# Substitutions in a minibinder against a Rubus argutus protein

The target was the endonuclease/exonuclease/phosphatase domain-containing protein from Rubus argutus.

Target sequence: MKIVTWNVRGLGSKGKRAVIRSMLMGVGADIIILQETKMPEVERSLVSSIWGARFKDWVSIPAIGTSGGVVIIWNTRCVSILESVVGVFSISIKIQGLNGNG

Starting minibinder sequence: REPIAVYVGADDNGGEPPRPIADLNSPDNRRRRLDEDVEIWRILIEQRSGPPSLSFIARDGDDLVVWATLPVRSEAEAEAAEADFIAVIERFRQ

Predicted starting complex, target first:
Amino acid sequence: MKIVTWNVRGLGSKGKRAVIRSMLMGVGADIIILQETKMPEVERSLVSSIWGARFKDWVSIPAIGTSGGVVIIWNTRCVSILESVVGVFSISIKIQGLNGNG
Amino acid sequence: REPIAVYVGADDNGGEPPRPIADLNSPDNRRRRLDEDVEIWRILIEQRSGPPSLSFIARDGDDLVVWATLPVRSEAEAEAAEADFIAVIERFRQ
């Protein structure tokens, strides 16, 4: 299981999104956590602009103005979500163990 | 079974890919065992300027719990966030 956690300090710039996308291509992450997105909305076009996985889903907290914003994105072919809680300032997800009956 | 690998990045990361943390048991990552089934890692993401960011990862038996929040500005805030994460874990176990 590979997890990226990244305080991106804003996703409003196309240049910034392209950098993040390029950097994520080499990691092969299963789960991506982005903090301080500073985006009022997180839609599929935004998510796809920063991560090219074909089978993905996400949960997010929108920024208020230009402050905050959190998104967790995962590869739905590798990751099964059991539960989630979206708070005012935090996101929690519980993930079924892959190969996890050890 | 499969190990958990965590990668951290900040801002534009100097044009470099997110950097791996050597392993979750590193002294640089605060580790806490709550009971025989639950183990928690606190991940601080240092930045050149501004407060560090905080994430939590936990094992709950074979399952994985991931938690993300806004940057923390003090140890007191980090401790409060950890307590909130533990409460979330307990909620999921019910």
């Amino acid at each position: 299981m590979k997890i990226v956690t990244w305080n991106v300090r804003g996703l409003g710039s196309k240049g910034k999104r392209a950098v993040i996308r390029s950097m994520l291509m080499g990691v092969g992450a299963d789960i991506i956590i982005l903090q301080e997105t500073k985006m009022p909305e997180v839609e599929r076009s935004l998510v796809s602009s920063i991560w090219g996985a074909r089978f993905k889903d996400w949960v997010s907290i929108p920024a208020i103005g230009t402050s905050g914003g959190v998104v967790i994105i995962w590869n739905t072919r590798c990751v099964s979500i059991l539960e989630s809680v979206v708070g005012v300032f935090s996101i929690s997800i519980k993930i079924q163990g892959l190969n996890g009956n050890g | 079974r499969e190990p958990i690998a965590v990668y951290v990045g900040a801002d534009d990361n100097g044009g470099e890919p997110p950097r791996p943390i050597a392993d979750l048991n590193s002294p640089d990552n605060r580790r806490r065992r709550l009971d025989e089934d639950v183990e928690i890692w606190r991940i601080l993401i240092e930045q050149r300027s501004g407060p560090p960011s905080l994430s939590f990862i936990a094992r709950d038996g074979d399952d994985l719990v991931v938690w993300a929040t806004l940057p923390v500005r003090s140890e007191a805030e980090a401790e409060a966030a950890e307590a909130d994460f533990i409460a979330v874990i307990e909620r999921f176990r019910q």

All structures and binding effects described here were inferred by computation, not observed in experiments.

## R1→V + D12→E + F92→Q

In simulations of the complex, the R1→V + D12→E + F92→Q variant was predicted to bind less favorably than its parent, the starting design. The binder's helical F92 had covered target E83, S84, V85, S92 and K94, whereas glutamine reached only E83. In a binder loop, E12 gave up the contact of D12 with target K16, while V1 merely grazed the target. Losing the aromatic ring was a plausible but unisolated cause.

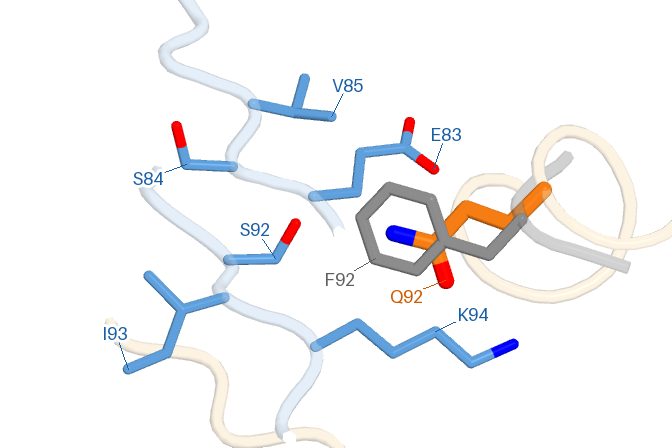
F92→Q beside target E83, V85, S92 and K94, with the old side chain gray, the new one orange and target residues blue. In every panel, a dashed line is a polar contact in that particular model; the text goes by what most predictions agree on, which may be fewer bonds.

## Q47→T + D63→R + F92→H

Applied to the parent, Q47→T + D63→R + F92→H was predicted to be roughly binding-neutral. Binder R63 replaced a salt bridge to target K94 with a like charge, and binder D60 lost its bridge too. T47 no longer hydrogen-bonded to target R9. New interactions may have compensated: R63 met target L82, H92 hydrogen-bonded to target E83, and binder D11 paired with target R9.

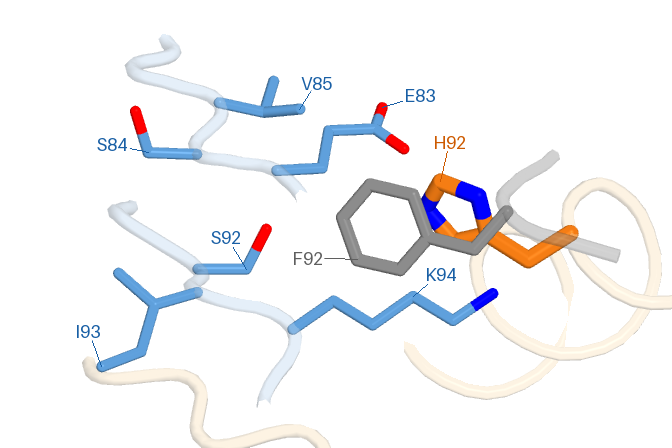
F92→H near target E83, S92 and K94.

## D11→L + P17→A + P18→A

Predicted affinity following D11→L + P17→A + P18→A turned out lower. In this binder loop, leucine rested against target W6 but could not keep the aspartate's salt bridge to target K16. P18 had lain against target V4, W6, M23 and V27; alanine retained only M23, which A17 scarcely reached. Either the lost charge or the thinner hydrophobic cover could have been responsible.

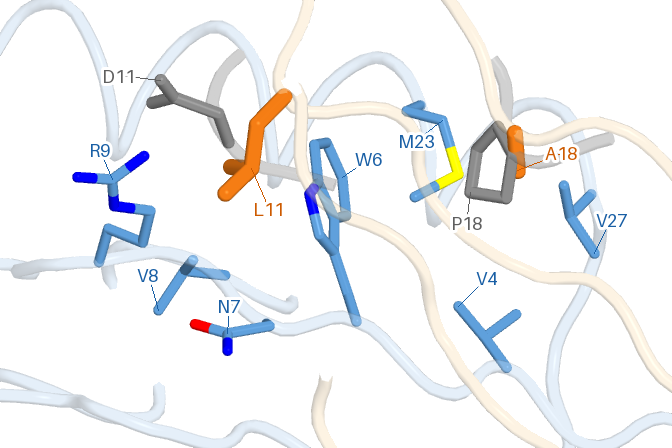
D11→L and P18→A with target V4, W6, R9, M23 and V27.

## G9→F + F92→H

The G9→F + F92→H variant was computed to bind less favorably than the parent. On the binder's first strand, F9 reached target W6, M23 and V27 but lost a backbone hydrogen bond to target N7. Binder P18 lost target V4 and M23, suggesting competition for the same surface. H92 hydrogen-bonded to target E83 and S92 but left V85 uncovered.

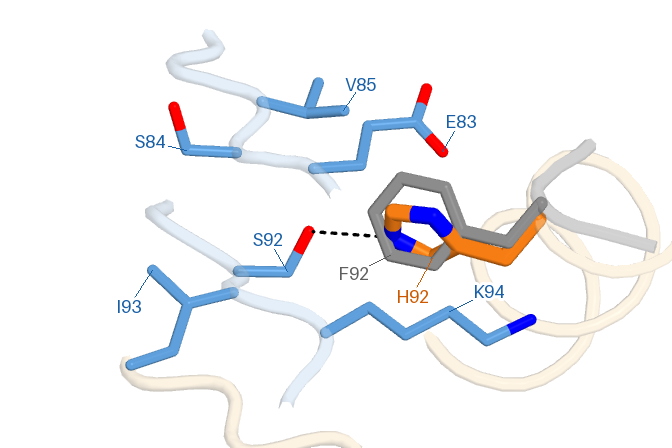
F92→H alongside target E83, V85, S92 and K94.

## L70→P + P71→S

L70→P + P71→S was computed to favor binding, and this variant became the parent. In the loop after the binder's sixth strand, L70 had touched target G68 and F89; proline instead met target E36, G68 and V70. S71 turned a simple contact with target E36 into a hydrogen bond. Shifting the rigid proline and adding a hydroxyl may together have fitted the loop more closely.

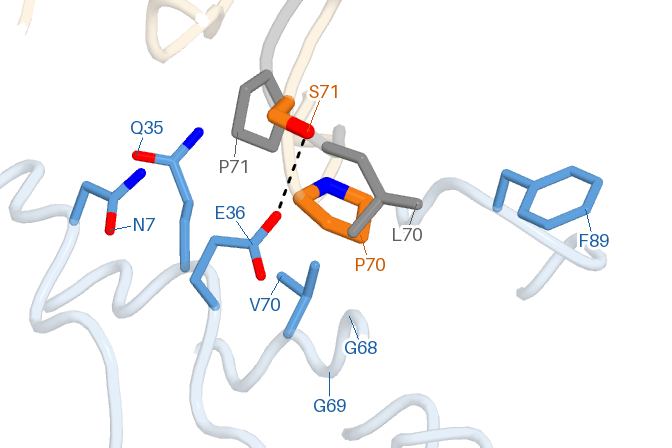
L70→P and P71→S near target E36, G68, V70 and F89.

## A10→V + V88→L

Computed affinity following A10→V + V88→L was essentially unchanged, and the parent was retained. Binder position 10, on the first strand, only brushed target W6 and N7 with either residue. Helical position 88 remained similarly peripheral, near target S92. The added bulk apparently found little to bury.

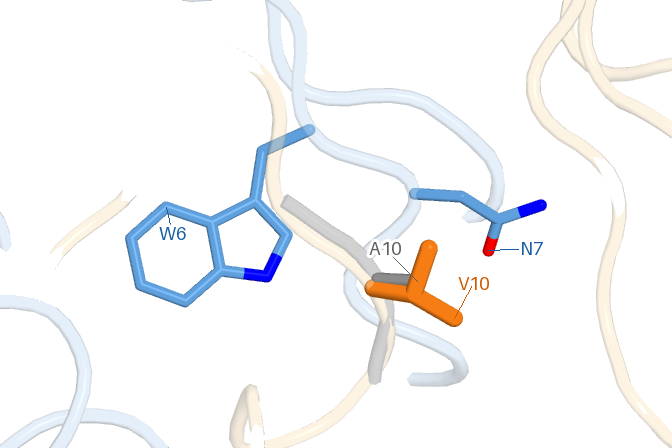
A10→V next to target W6 and N7.

## D60→H

In simulations, the D60→H variant was predicted to bind less favorably than the parent. D60, on the binder's fifth strand, had formed a salt bridge with target K94, which the largely uncharged histidine hardly contacted. Binder D62 also lost its hydrogen bond to target N99. This single substitution suggested that an acid was useful here, although the bridge had disappeared without net cost in the Q47→T + D63→R + F92→H variant.

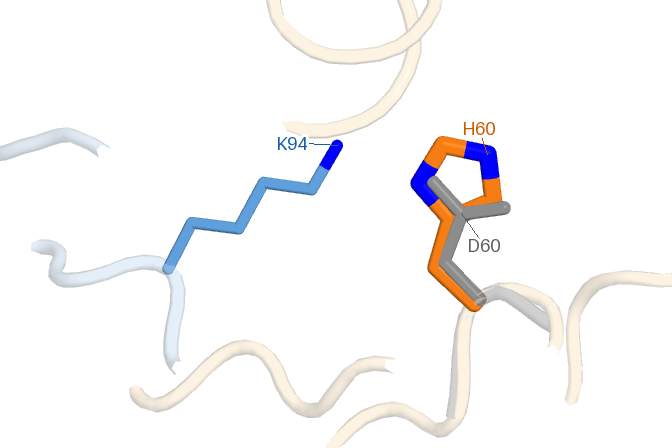
D60→H beside target K94.

## L54→M + V65→T + F92→T

Introducing L54→M + V65→T + F92→T was predicted to disfavor binding. Binder M54 preserved a backbone hydrogen bond to target Q35, as expected of an interaction needing no side chain. However, T65 on the sixth strand drew away from target K94, and T92 replaced the ring's broad coverage with a backbone hydrogen bond to that lysine. The bridge from binder D60 also broke, so weakened contact around target K94 was a likely contributor.

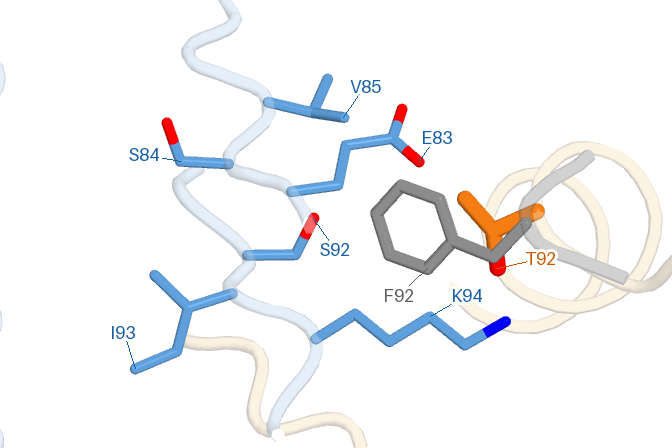
F92→T with target E83, V85, S92 and K94.

## R1→V + D11→W + G15→W

Modelled affinity after R1→V + D11→W + G15→W was lower. Binder W11 spread across target W6, V8, R9, K16, V19 and I20, but forfeited the K16 salt bridge, while binder P18 lost target M23 and V27. V1 and W15 offered little contact. The larger hydrophobic surface apparently did not make up for disturbing the loop's existing interactions.

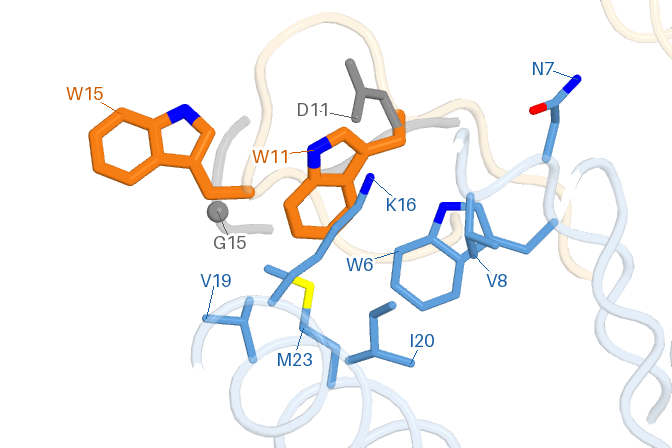
D11→W and G15→W near target W6, K16, V19, I20 and M23.

## A5→P + T69→F

The A5→P + T69→F variant was predicted to bind far less favorably than the parent. Proline has no backbone amide hydrogen, and binder P5 lost the alanine's hydrogen bond to target M1. Backbone bonds from binder P3, G9 and D11 also disappeared, suggesting that pairing had loosened along the first strand. Binder F69 exchanged a hydrogen bond to the backbone of target F89 for packing against that residue; its share of the decline was unresolved.

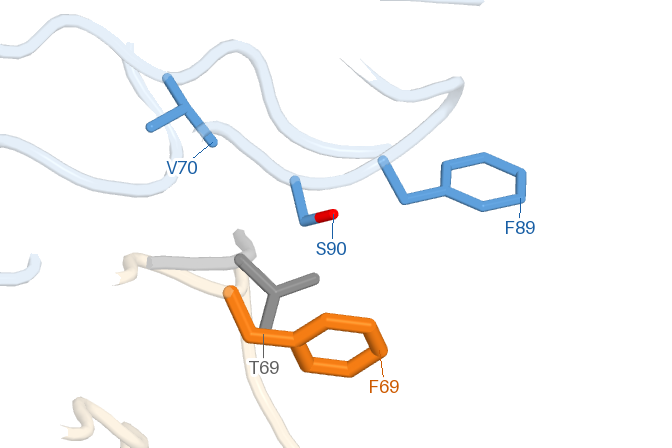
T69→F beside target V70, F89 and S90.

## I4→W

Applied to the parent, I4→W was computed to be approximately binding-neutral and was not carried forward. On the binder's first strand, isoleucine had only skimmed target M1, I3 and L98, whereas tryptophan settled against M1. Binder P3 gained target L98, while binder D62 lost target N99. These peripheral changes may have been small or mutually offsetting.

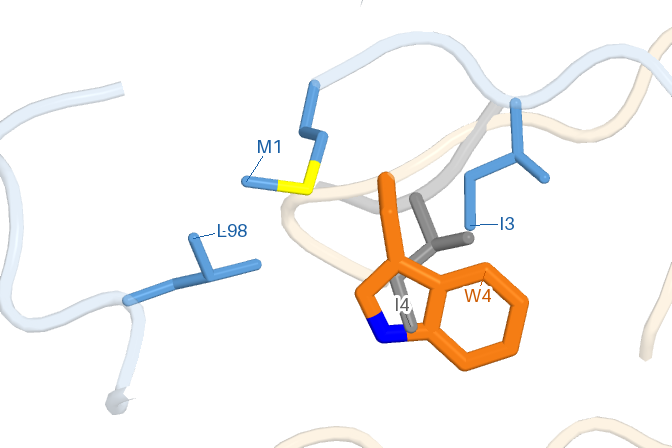
I4→W near target M1, I3 and L98.

## G15→A

Predicted affinity following G15→A remained about the same, leaving the parent in place. Both residues at this binder loop position made only marginal contact with target M23. Nearby, binder G9 and D11 lost backbone bonds to target N7, but binder D11 gained a salt bridge to target R9 and binder N13 a hydrogen bond to target K16. The loop seemed able to trade one polar arrangement for another.

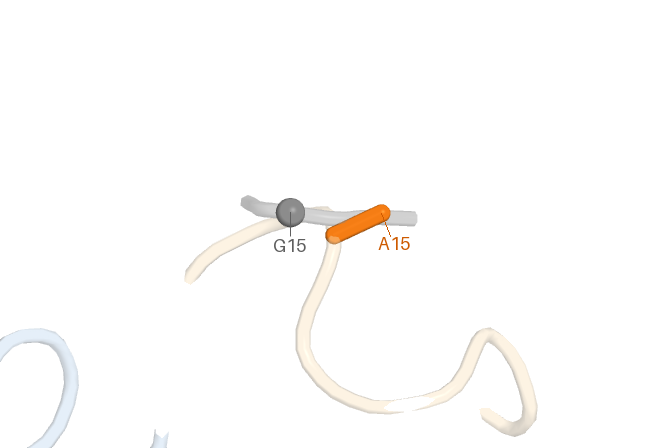
G15→A, with no target residue close enough to be drawn.

## P18→G + D63→P

In simulations, the P18→G + D63→P variant was computed to bind far less favorably than the parent. Binder G18 made no lasting contact with the hydrophobic patch of target V4, W6, M23 and V27. P63, on the binder's sixth strand, touched target L82 and K94 but offered no charge, and binder D60 also lost its bridge to K94. Damage to separate regions of the interface probably accounted for the large decline.

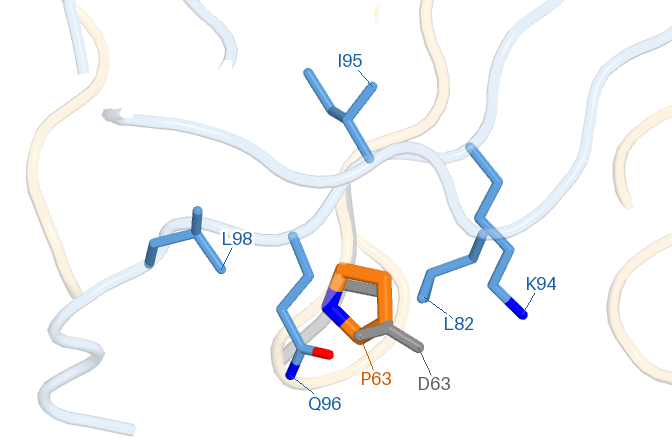
D63→P with target L82, K94 and I95.

## T69→G

T69→G was predicted to favor binding and was carried forward as the new parent. Glycine kept the binder's backbone hydrogen bond to target Q35 but gave up the threonine's bond to the backbone of target F89. Meanwhile, binder A68 gained contact with target I72, and binder P70 shifted from target G68 to F89. Removing the side chain probably let the neighboring residues settle better, outweighing the lost bond.

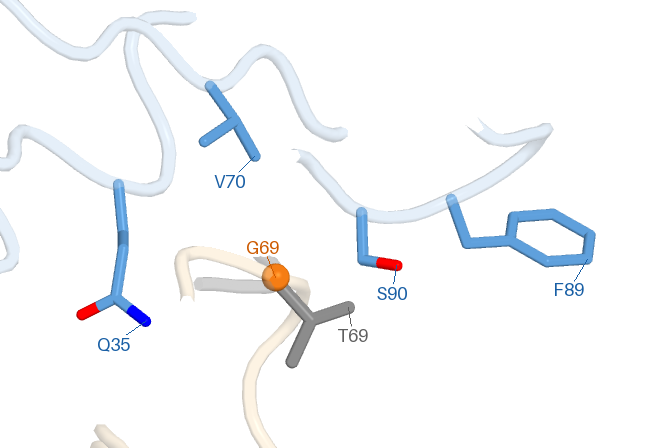
T69→G near target Q35, V70 and F89.

## V6→D + P18→S

Computed affinity following V6→D + P18→S turned out lower. Binder D6 took up backbone bonds to target M1 and I3, while binder E2, P3 and A5 lost theirs to M1, suggesting that the first strand had slipped in register. Small, polar S18 left the target's hydrophobic patch around V4 and W6, as glycine had. Either change could have explained the result.

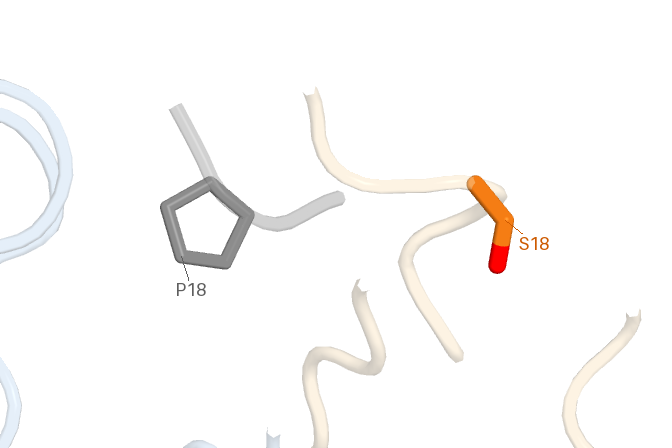
P18→S, with the old binder laid onto the new pose and no target residue close enough to be drawn.

## S55→K + W67→D + S71→M

The S55→K + W67→D + S71→M variant was predicted to bind less favorably than the parent. Binder K55, on the fifth strand, kept a hydrogen bond to target T5 and added one to Q35. D67, on the sixth, exchanged aromatic contact with target S90 for a hydrogen bond to S92, and M71 lay against target N7, Q35 and E36. Binder L54 lost its backbone bond to target Q35, and binder I57 lost target I3. Partly burying new charges may have cost more than the added contacts returned.

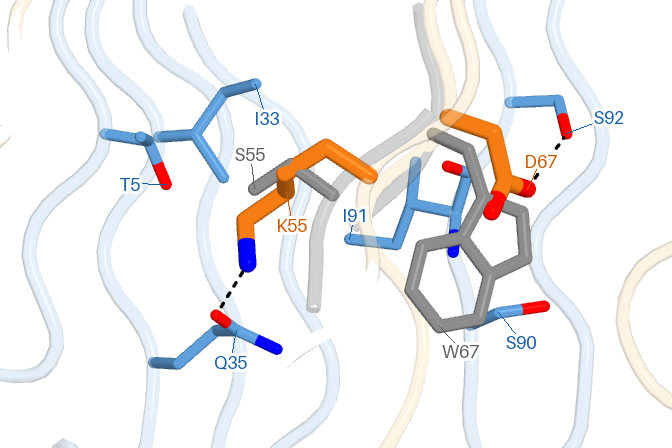
S55→K and W67→D with target T5, I33, Q35, S90 and S92.

## R19→I + I21→V + V66→I

Applied to the parent, R19→I + I21→V + V66→I was computed to favor binding, and all three were retained. Positions 19 and 21, on the binder's second strand, had no persistent target contact before or after. On the sixth strand, I66 kept the valine's contacts with target I33 and I95 and extended to I31 and I93. Better filling of this hydrophobic cluster was the simplest explanation, although indirect effects of the other substitutions could not be excluded.

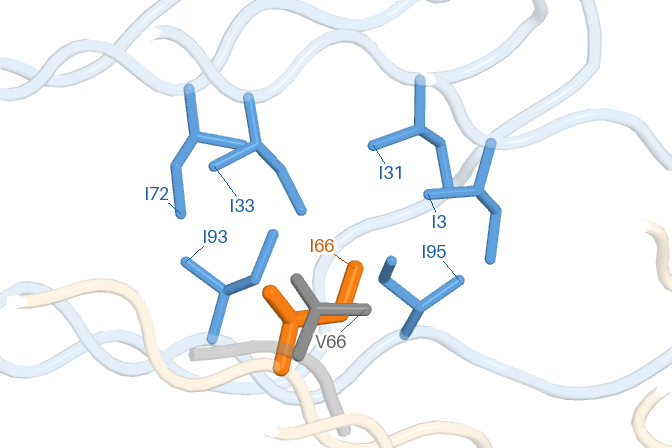
V66→I among target I3, I31, I33, I72, I93 and I95.

## The final design and the target's preferences

The best design combined L70→P, P71→S, T69→G, R19→I, I21→V and V66→I. It was predicted to bind far more favorably than the starting design, with a confidently modelled interface.

Final sequence: REPIAVYVGADDNGGEPPIPVADLNSPDNRRRRLDEDVEIWRILIEQRSGPPSLSFIARDGDDLVIWAGPSVRSEAEAEAAEADFIAVIERFRQ

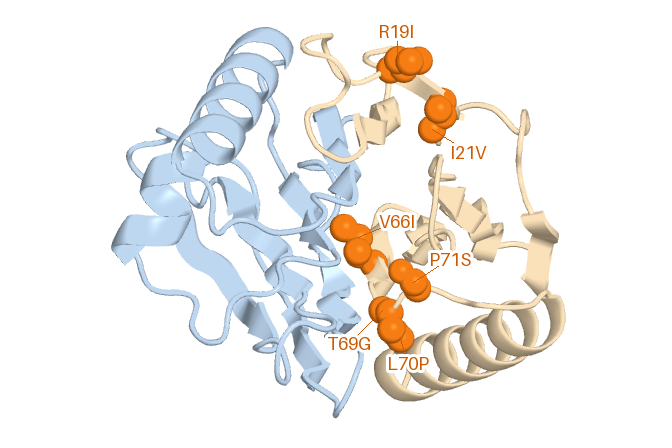
The final complex, with the target pale blue, the binder pale orange and side chains that differ from the start shown as orange spheres.

The predictions favored a binder that paired backbones with the target in two places: binder A5, Y7 and G9 along target M1 to N7, and binder L64, I66 and A68 along target I91 to I95. Around this framework, they favored isoleucine at binder position 66 for the target's isoleucine cluster, proline at 18 for target V4, W6 and V27, and phenylalanine at 92 across target E83 to V85, S92 and K94. Acids suited binder position 60, and possibly 63, opposite target K94, and position 11, opposite target K16. Near target Q35, E36 and F89, the preferred binder loop was G69, P70 and S71.

The predictions argued against proline or aspartate in the paired first strand, bulky residues at binder positions 9, 11 and 69, and small replacements at 18 and 92. They also discouraged introducing charges at 55 and 67. These cautions came from combined substitutions and were therefore less certain than the individually tested preferences for D60 and G69. Extra bulk at binder positions 4, 10, 15 and 88 brought no predicted gain.